# Nanobody mutations against Adhaeretor mobilis gluconokinase

Target, gluconokinase: MHDSDSITHMLQSRTHSQWCLFFAGVQGAGKSTVALRTGVEIGCPYVDADDYHSEAAIQLMSAGKGVDELGEQYREQWLQRVIGACRTHHLIGLNVACACSLLTKSLRAEAVLSISDLGAEARVVFLDCSKDELCRRLTARDAKGQHFARLSMLDGQLEALELPIADEESNVVVINADDRDPARVACRAWLASSQLHPFRDLD

Starting nanobody (both chains are numbered sequentially): QVQLVESGGGLVQPGGSLRLSCAASRSLDDFLLVGWYRQAPGKERESVASHFFTGSIKYADSVKGRFTISRDNAKNTVYLQMNSLKPEDTAVYYCTTLAGGLGGRSWGQGTQVTVSS

Predicted starting complex, target first:
Amino acid sequence: MHDSDSITHMLQSRTHSQWCLFFAGVQGAGKSTVALRTGVEIGCPYVDADDYHSEAAIQLMSAGKGVDELGEQYREQWLQRVIGACRTHHLIGLNVACACSLLTKSLRAEAVLSISDLGAEARVVFLDCSKDELCRRLTARDAKGQHFARLSMLDGQLEALELPIADEESNVVVINADDRDPARVACRAWLASSQLHPFRDLD
Amino acid sequence: QVQLVESGGGLVQPGGSLRLSCAASRSLDDFLLVGWYRQAPGKERESVASHFFTGSIKYADSVKGRFTISRDNAKNTVYLQMNSLKPEDTAVYYCTTLAGGLGGRSWGQGTQVTVSS
């Protein structure tokens, strides 16, 4: 983030419709930190998709397992709960910054469509980290008692990951998220998402 | 960009064994994941075995106890030892790697494994 006044000025020129900006990526990519920082800088609510997992899913993930045994529909059902949280903000005229892994093309497409069905515009910024930076971040988590089970969950995410393809996903952009200053990553994310296409104005 | 070259496929009778090899053009330590996927005719590509940068190894349920993934870092080569092969193991087997930091996922050209009498 180079200049918060600059971001504020850009938003004022586009205040006629709501948007939802998703921050996607694997565990350790900085989704929650960057989304929260964006919300603070822009003045919009922050939603964390991890808050909307079922109790059963939380138990599986705490044991280092994925959520596949909850059924093929679980991820779509979870995503619809996240969209519902975004909806409550959009209904009162607020934009949203949302941390949500969105690891597959189909989940990203569903998120974009679901927000569009609410009458708002979705964009996805996929936060991509190098191996070295992920290792560094995971080592810091292990020092805080982040157990072996969390490393197994990351393994599942890496296996499932479908990196976005720019020519095939028009509302999705990928940025390098190795920078350890979340303000600079948030600024880069905002600029990249803004270059996809202008946010829609009302008449 | 990484090149991946698979070898070792072929025709084998049920109960037989094959060892697949995948030579990578760069160090295996560069990747978050190296692994094997397969695609049978008319089916989606599916994960078979994955070796993660954390040291963990995962297998598909259908191959556990029969297949073993391993690696030789000196040769930049990933292996898949396939024992007790069944007709349902017939597929094109693909080597894959995942590099972070915009390096993306890479795939080999595939090697055919056919298990038939």

All structures and binding effects described here are computed, and none has been measured.

## Ser56Tyr and Leu102Lys

With Ser56Tyr in CDR2 and Leu102Lys in CDR3, predicted affinity falls sharply. In the starting design, which is the first template, Ser56 hydrogen-bonds to target Asp155, while Leu102 rests against target Asp128 and Asn176. The variant cannot be placed reliably on the target, and either mutation could be responsible.

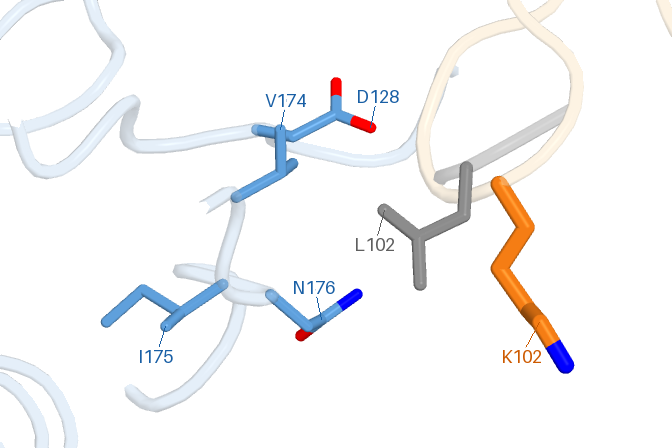
Leu102Lys near target Asp128 and Asn176, with the old side chain gray, the new one orange and target residues blue. In every panel, a dashed line is a polar contact in that particular model; a bond that most other predictions lack is treated as absent in the text.

## Gly101Ile

Gly101Ile in CDR3 sends computed binding far down. The glycine backbone hydrogen-bonds to target Asp128 and to the backbone of target Cys129, but isoleucine yields no dependable complex. The loop probably needs glycine's small size or conformational freedom to make those bonds.

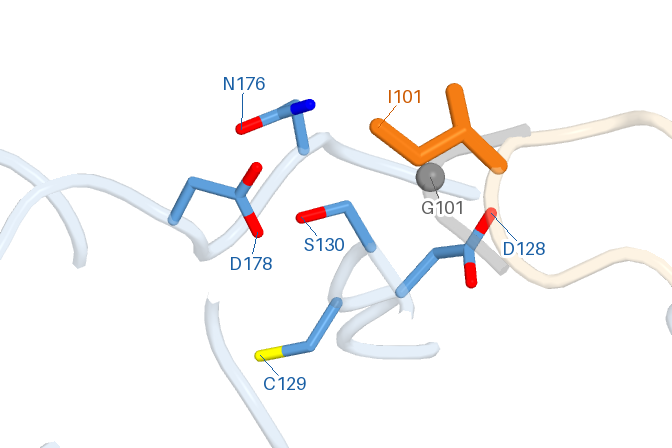
Gly101Ile beside target Asp128, Cys129 and Asn176.

## Phe52Leu and Gly100Thr

Predicted affinity falls steeply when Phe52Leu is paired with Gly100Thr. The template's Phe52, in CDR2, lies against target Asp155, Leu158 and Glu159, and its Gly100 grazes target residues 128 to 130. A branched threonine may disturb CDR3, although the variant's placement is too uncertain to show this.

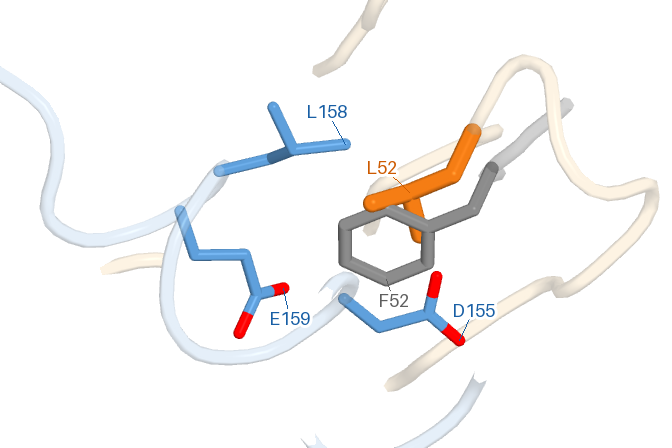
Phe52Leu facing target Asp155, Leu158 and Glu159.

## Gly100Ser and Gly104Phe

Computed binding goes down with the CDR3 pair Gly100Ser and Gly104Phe. Ser100 gains contact with target Ser130 and Lys131, including a hydrogen bond to the latter's backbone, while Phe104 only brushes target Leu163, as glycine does. However, binder Gly101 loses both its hydrogen bonds and binder Leu33 leaves target Leu158. These losses seem to outweigh the local gain.

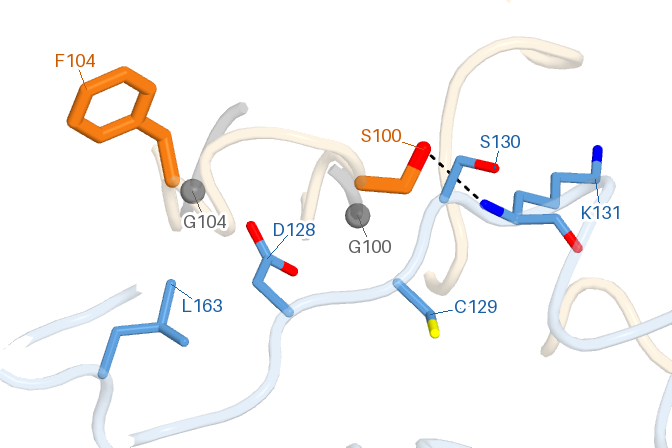
Gly100Ser and Gly104Phe with target Ser130, Lys131 and Leu163.

## Ser56Lys and Arg105Trp

Ser56Lys with Arg105Trp causes a large fall in predicted affinity. Two hydrogen-bonding side chains are replaced: Ser56, which reaches target Asp155, and CDR3 Arg105, which reaches the backbone of target Leu158. Lysine could in principle pair with the aspartate, but no trustworthy complex emerges, and the two effects cannot be separated.

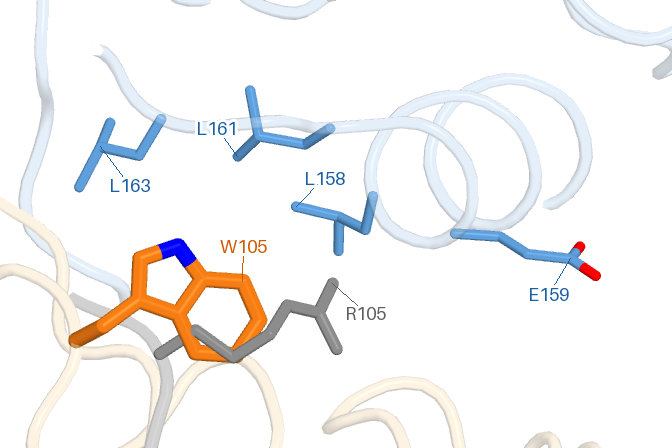
Arg105Trp near target Leu158, Glu159 and Leu163.

## Leu33Gln, Gly101Ser and Leu102Ser

Together, Leu33Gln, Gly101Ser and Leu102Ser take computed binding far down. Polar groups replace CDR1 Leu33, which contacts target Leu158, and Leu102, which contacts target Asp128 and Asn176. The model finds no convincing arrangement, plausibly because of lost nonpolar packing, a side chain at binder position 101, or both.

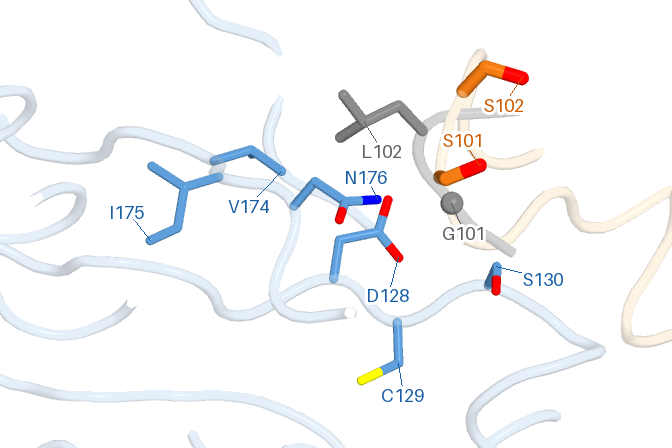
Gly101Ser and Leu102Ser beside target Asp128, Cys129 and Asn176.

## Phe52Tyr

Predicted affinity rises with Phe52Tyr. The ring keeps its contacts with Asp155, Leu158 and Glu159 on a target helix, and the added hydroxyl hydrogen-bonds to Glu159. Binder Tyr37 also gains a bond to that glutamate. Giving the carboxylate donors without sacrificing packing likely explains the gain, and this variant becomes the template.

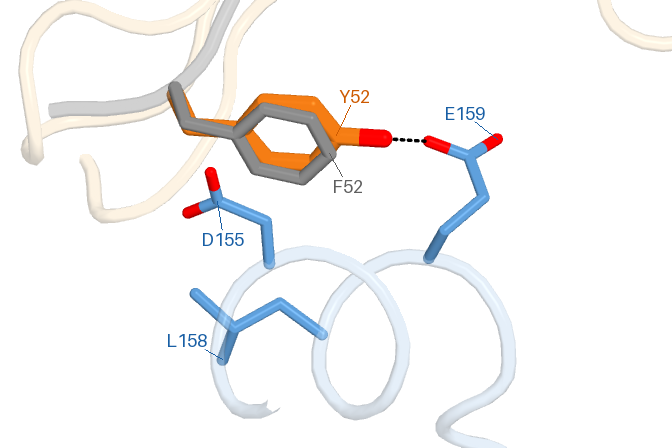
Phe52Tyr facing target Asp155, Leu158 and Glu159.

## Gly100Arg and Gly101Met

Computed binding goes down heavily with Gly100Arg and Gly101Met. Two long side chains enter a stretch of CDR3 where Gly101 holds target Asp128 and Cys129 through its backbone. The complex is no longer reliably modelled, which fits a need for glycine at 101.

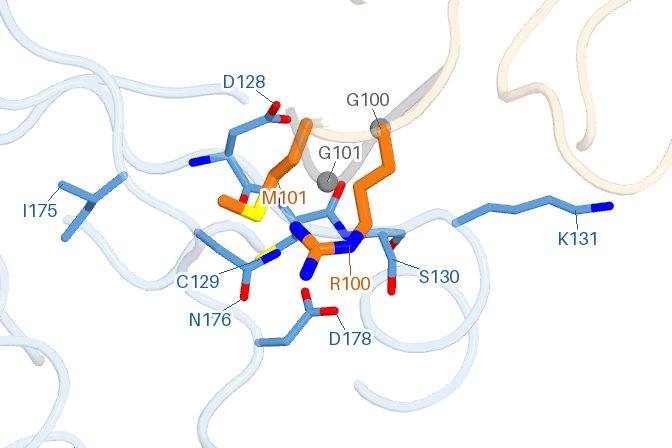
Gly100Arg and Gly101Met laid onto the template's pose, near target Asp128, Cys129 and Asn176.

## Tyr52Thr, Lys58Ser and Gly100Leu

The combination of Tyr52Thr, Lys58Ser and Gly100Leu makes predicted affinity fall sharply. Threonine removes the ring that covers the target helix and bonds to its Glu159, whereas the template's Lys58 and Gly100 make only marginal contact. Lost packing or a crowded CDR3 could be the cause, but there is no dependable structure to decide between them.

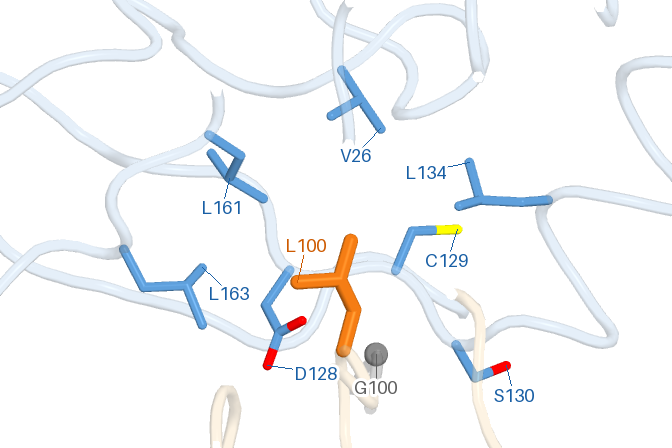
Gly100Leu among target Asp128, Cys129, Leu134 and Leu161.

## Phe31Trp and Ile57Val

With Phe31Trp in CDR1 and Ile57Val in CDR2, computed binding goes up, and both join the template. Either ring at 31 only grazes target Lys131, and neither side chain at 57 has a lasting target contact. Binder Phe53 newly meets target Leu134, so the effect may be indirect. The mutated residues' own contacts do not explain it.

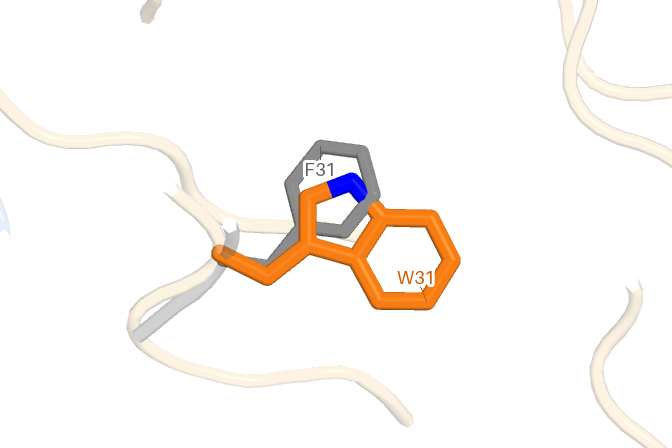
Phe31Trp, with no target residue near enough to draw.

## Tyr52Leu, Ala99Gly and Arg105Val

Predicted affinity rises with Tyr52Leu, Ala99Gly and Arg105Val, and all three are carried forward. The nanobody shifts on the target. Leu52 lies against target Leu158 and Glu159 without tyrosine's hydrogen bond. Where Ala99 has no steady contact, Gly99 makes backbone hydrogen bonds to target Asp128 and Lys131. Val105 trades arginine's bond to the target Leu158 backbone for packing against target Leu163.

Binder Tyr37, Ser47 and Ser50 lose their bonds to target Glu159, and Tyr37 settles against target Leu163 and Ile165, bonding to the Leu163 backbone. The new backbone and nonpolar contacts appear to more than repay the losses, though no single mutation can be credited.

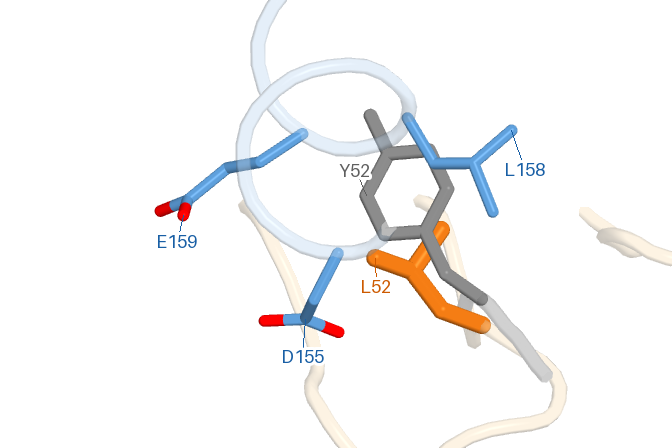
Tyr52Leu by target Asp155, Leu158 and Glu159, with the old binder laid onto the new pose.

## Leu33Ile and Leu98Phe

Leu33Ile and Leu98Phe bring computed binding up and enter the template. Leu33 only skims target Leu163, whereas Ile33 sits against target Leu158 and Leu161. In CDR3, Phe98 keeps leucine's contacts with target Asp128 and Leu163 and adds Phe126 and Leu161. The backbone of binder Leu102 also regains its bond to Asp128. The pair probably fills this largely hydrophobic patch more completely.

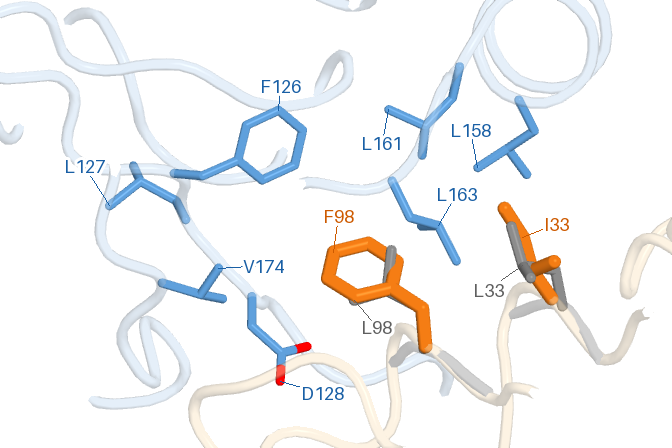
Leu33Ile and Leu98Phe with target Phe126, Leu158, Leu161 and Leu163.

## Ile33Met and Gly99Leu

Predicted affinity falls with Ile33Met and Gly99Leu. Methionine reaches the same target leucines as isoleucine, but Leu99 exchanges the backbone bond to target Lys131 for scattered, glancing contacts. Binder Phe53 also loses target Cys135. New contacts from binder Phe98 and Gly100 apparently fail to compensate.

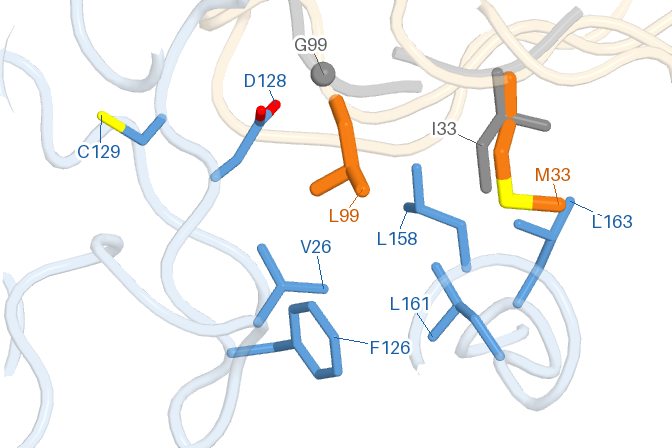
Ile33Met and Gly99Leu near target Asp128, Leu158 and Leu161.

## Ile33Thr and Gly101Arg

Computed binding goes far down for Ile33Thr with Gly101Arg. Threonine offers less nonpolar surface to target Leu158 and Leu161, and arginine replaces a glycine whose backbone now bonds to target Asp128 and Asn176. As in every variant that replaces Gly101, the binding arrangement becomes uncertain.

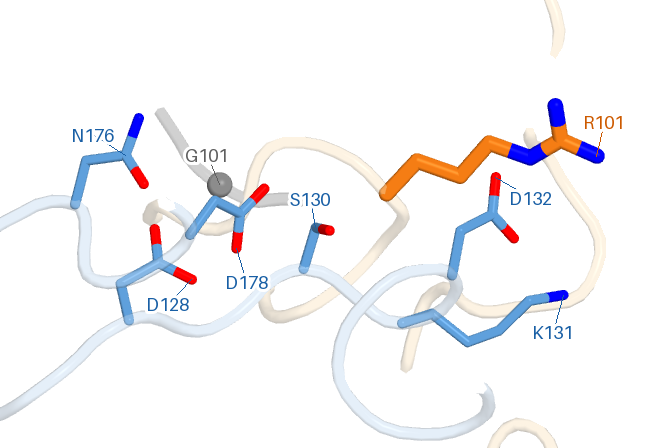
Gly101Arg laid onto the template's pose, near target Asp128, Asn176 and Asp178.

## Leu52Met, Ser56Leu and Gly103Ala

A steep fall in predicted affinity follows Leu52Met, Ser56Leu and Gly103Ala. Met52 keeps target Leu158 but loses Glu159. Leu56 touches that glutamate while giving up serine's hydrogen bond to target Asp155. Ala103 retains the backbone bond to target Asp128 and adds contact with target Ile175. Replacing a hydroxyl with a hydrocarbon beside two acids is a plausible cause, though it is not tested alone.

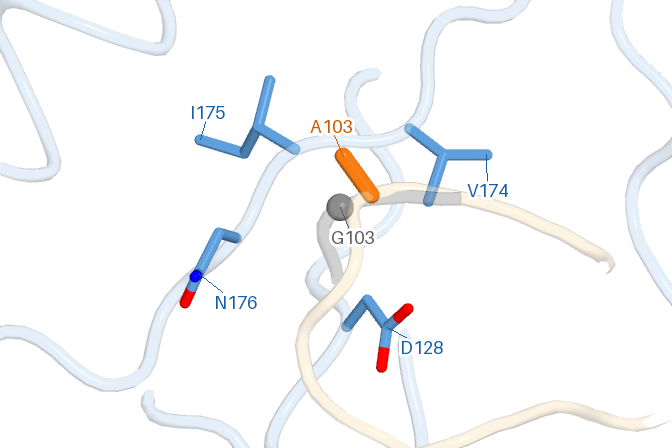
Gly103Ala beside target Asp128 and Ile175.

## Asp29Gly and Val105Pro

Asp29Gly and Val105Pro leave computed binding about level, so the template stays. CDR1 position 29 bonds to target Lys131 through its backbone, which glycine preserves, and proline meets target Leu163 as valine does. Neither contact seems to need the old side chain.

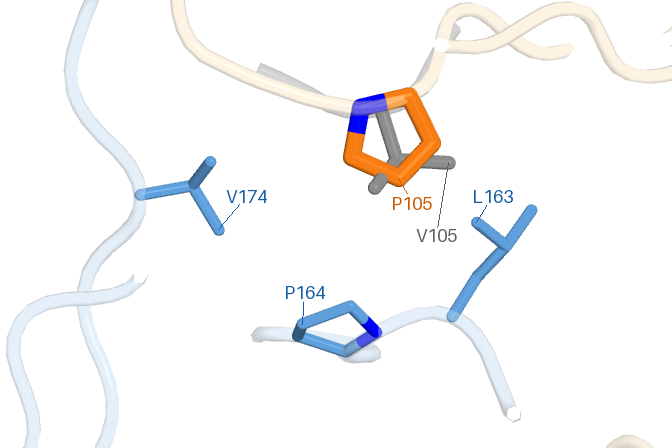
Val105Pro near target Leu163, Pro164 and Val174.

## Gly103Leu

With Gly103Leu alone, predicted affinity falls. Glycine's backbone bond to target Asp128 disappears, and leucine finds no stable partner. Binder Leu102 also loses its bond to Asp128, and binder Ile33 loses target Leu161, suggesting that the bulky side chain displaces the loop.

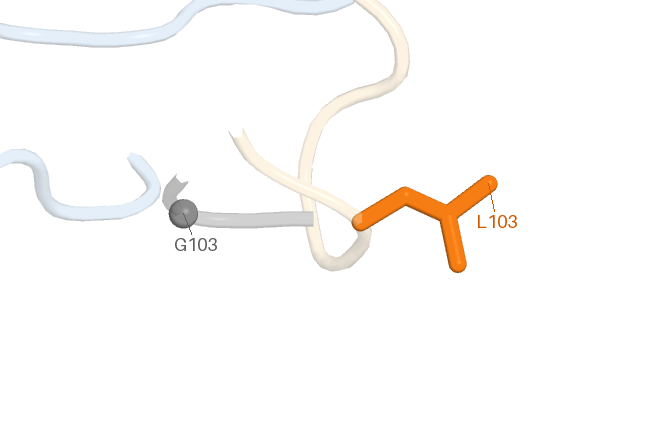
Gly103Leu with the old binder laid onto the new pose and no target residue near enough to draw.

## Leu52His

Predicted affinity is essentially unchanged by Leu52His, and the template keeps leucine. Both side chains lie against target Leu158 and Glu159, so covering this spot may matter more than the exact chemistry.

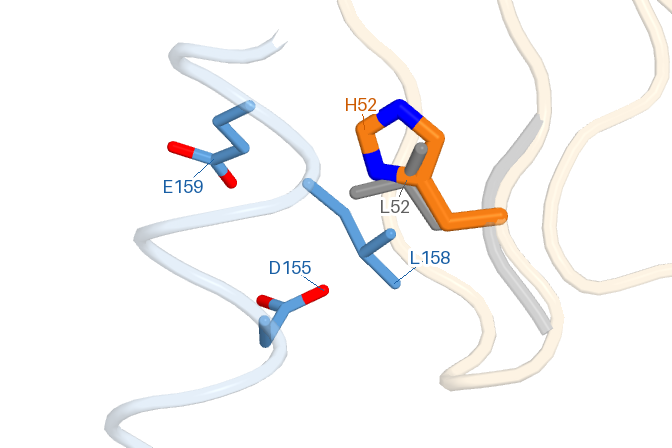
Leu52His facing target Asp155, Leu158 and Glu159.

## The final design and what the predictions favor

The best design is the template reached with Leu33Ile and Leu98Phe, which also carries Phe31Trp, Phe52Leu, Ile57Val, Ala99Gly and Arg105Val relative to the start. Its predicted affinity is far higher than the starting design's, and its interface is modelled with confidence.

Final nanobody: QVQLVESGGGLVQPGGSLRLSCAASRSLDDWLIVGWYRQAPGKERESVASHLFTGSVKYADSVKGRFTISRDNAKNTVYLQMNSLKPEDTAVYYCTTFGGGLGGVSWGQGTQVTVSS

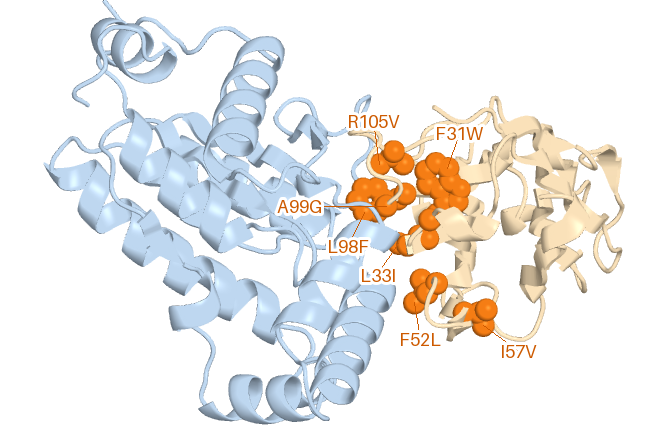
The final complex, with the target pale blue, the binder pale orange and side chains that differ from the start as orange spheres.

The predictions favor a glycine-rich CDR3 that binds through its backbone. Binder residues 101 to 104 all hydrogen-bond to target Asp128, and Gly99 pairs with the target Lys131 backbone. Larger side chains are best avoided here: every variant replacing a glycine in this stretch lowers computed binding, although only Gly101Ile and Gly103Leu are tested alone.

The target's hydrophobic surface of Phe126, Leu158, Leu161, Leu163 and Ile165 favors nonpolar and aromatic partners. The binder supplies Ile33 and Phe98, a compact valine or proline at 105, and framework Tyr37 and Trp107. Binder Leu32 and Phe53 extend the packing toward target Lys131, and position 52 accepts leucine or histidine in the final pose.

At target Asp155, the models favor keeping the small hydrogen-bond donors Thr54 and Ser56. Each larger replacement for Ser56 comes with a steep fall in predicted affinity, though always alongside other mutations. Side-chain bonds to target Glu159 appear more negotiable, whereas new contacts that cost CDR3 its backbone bonds are disfavored.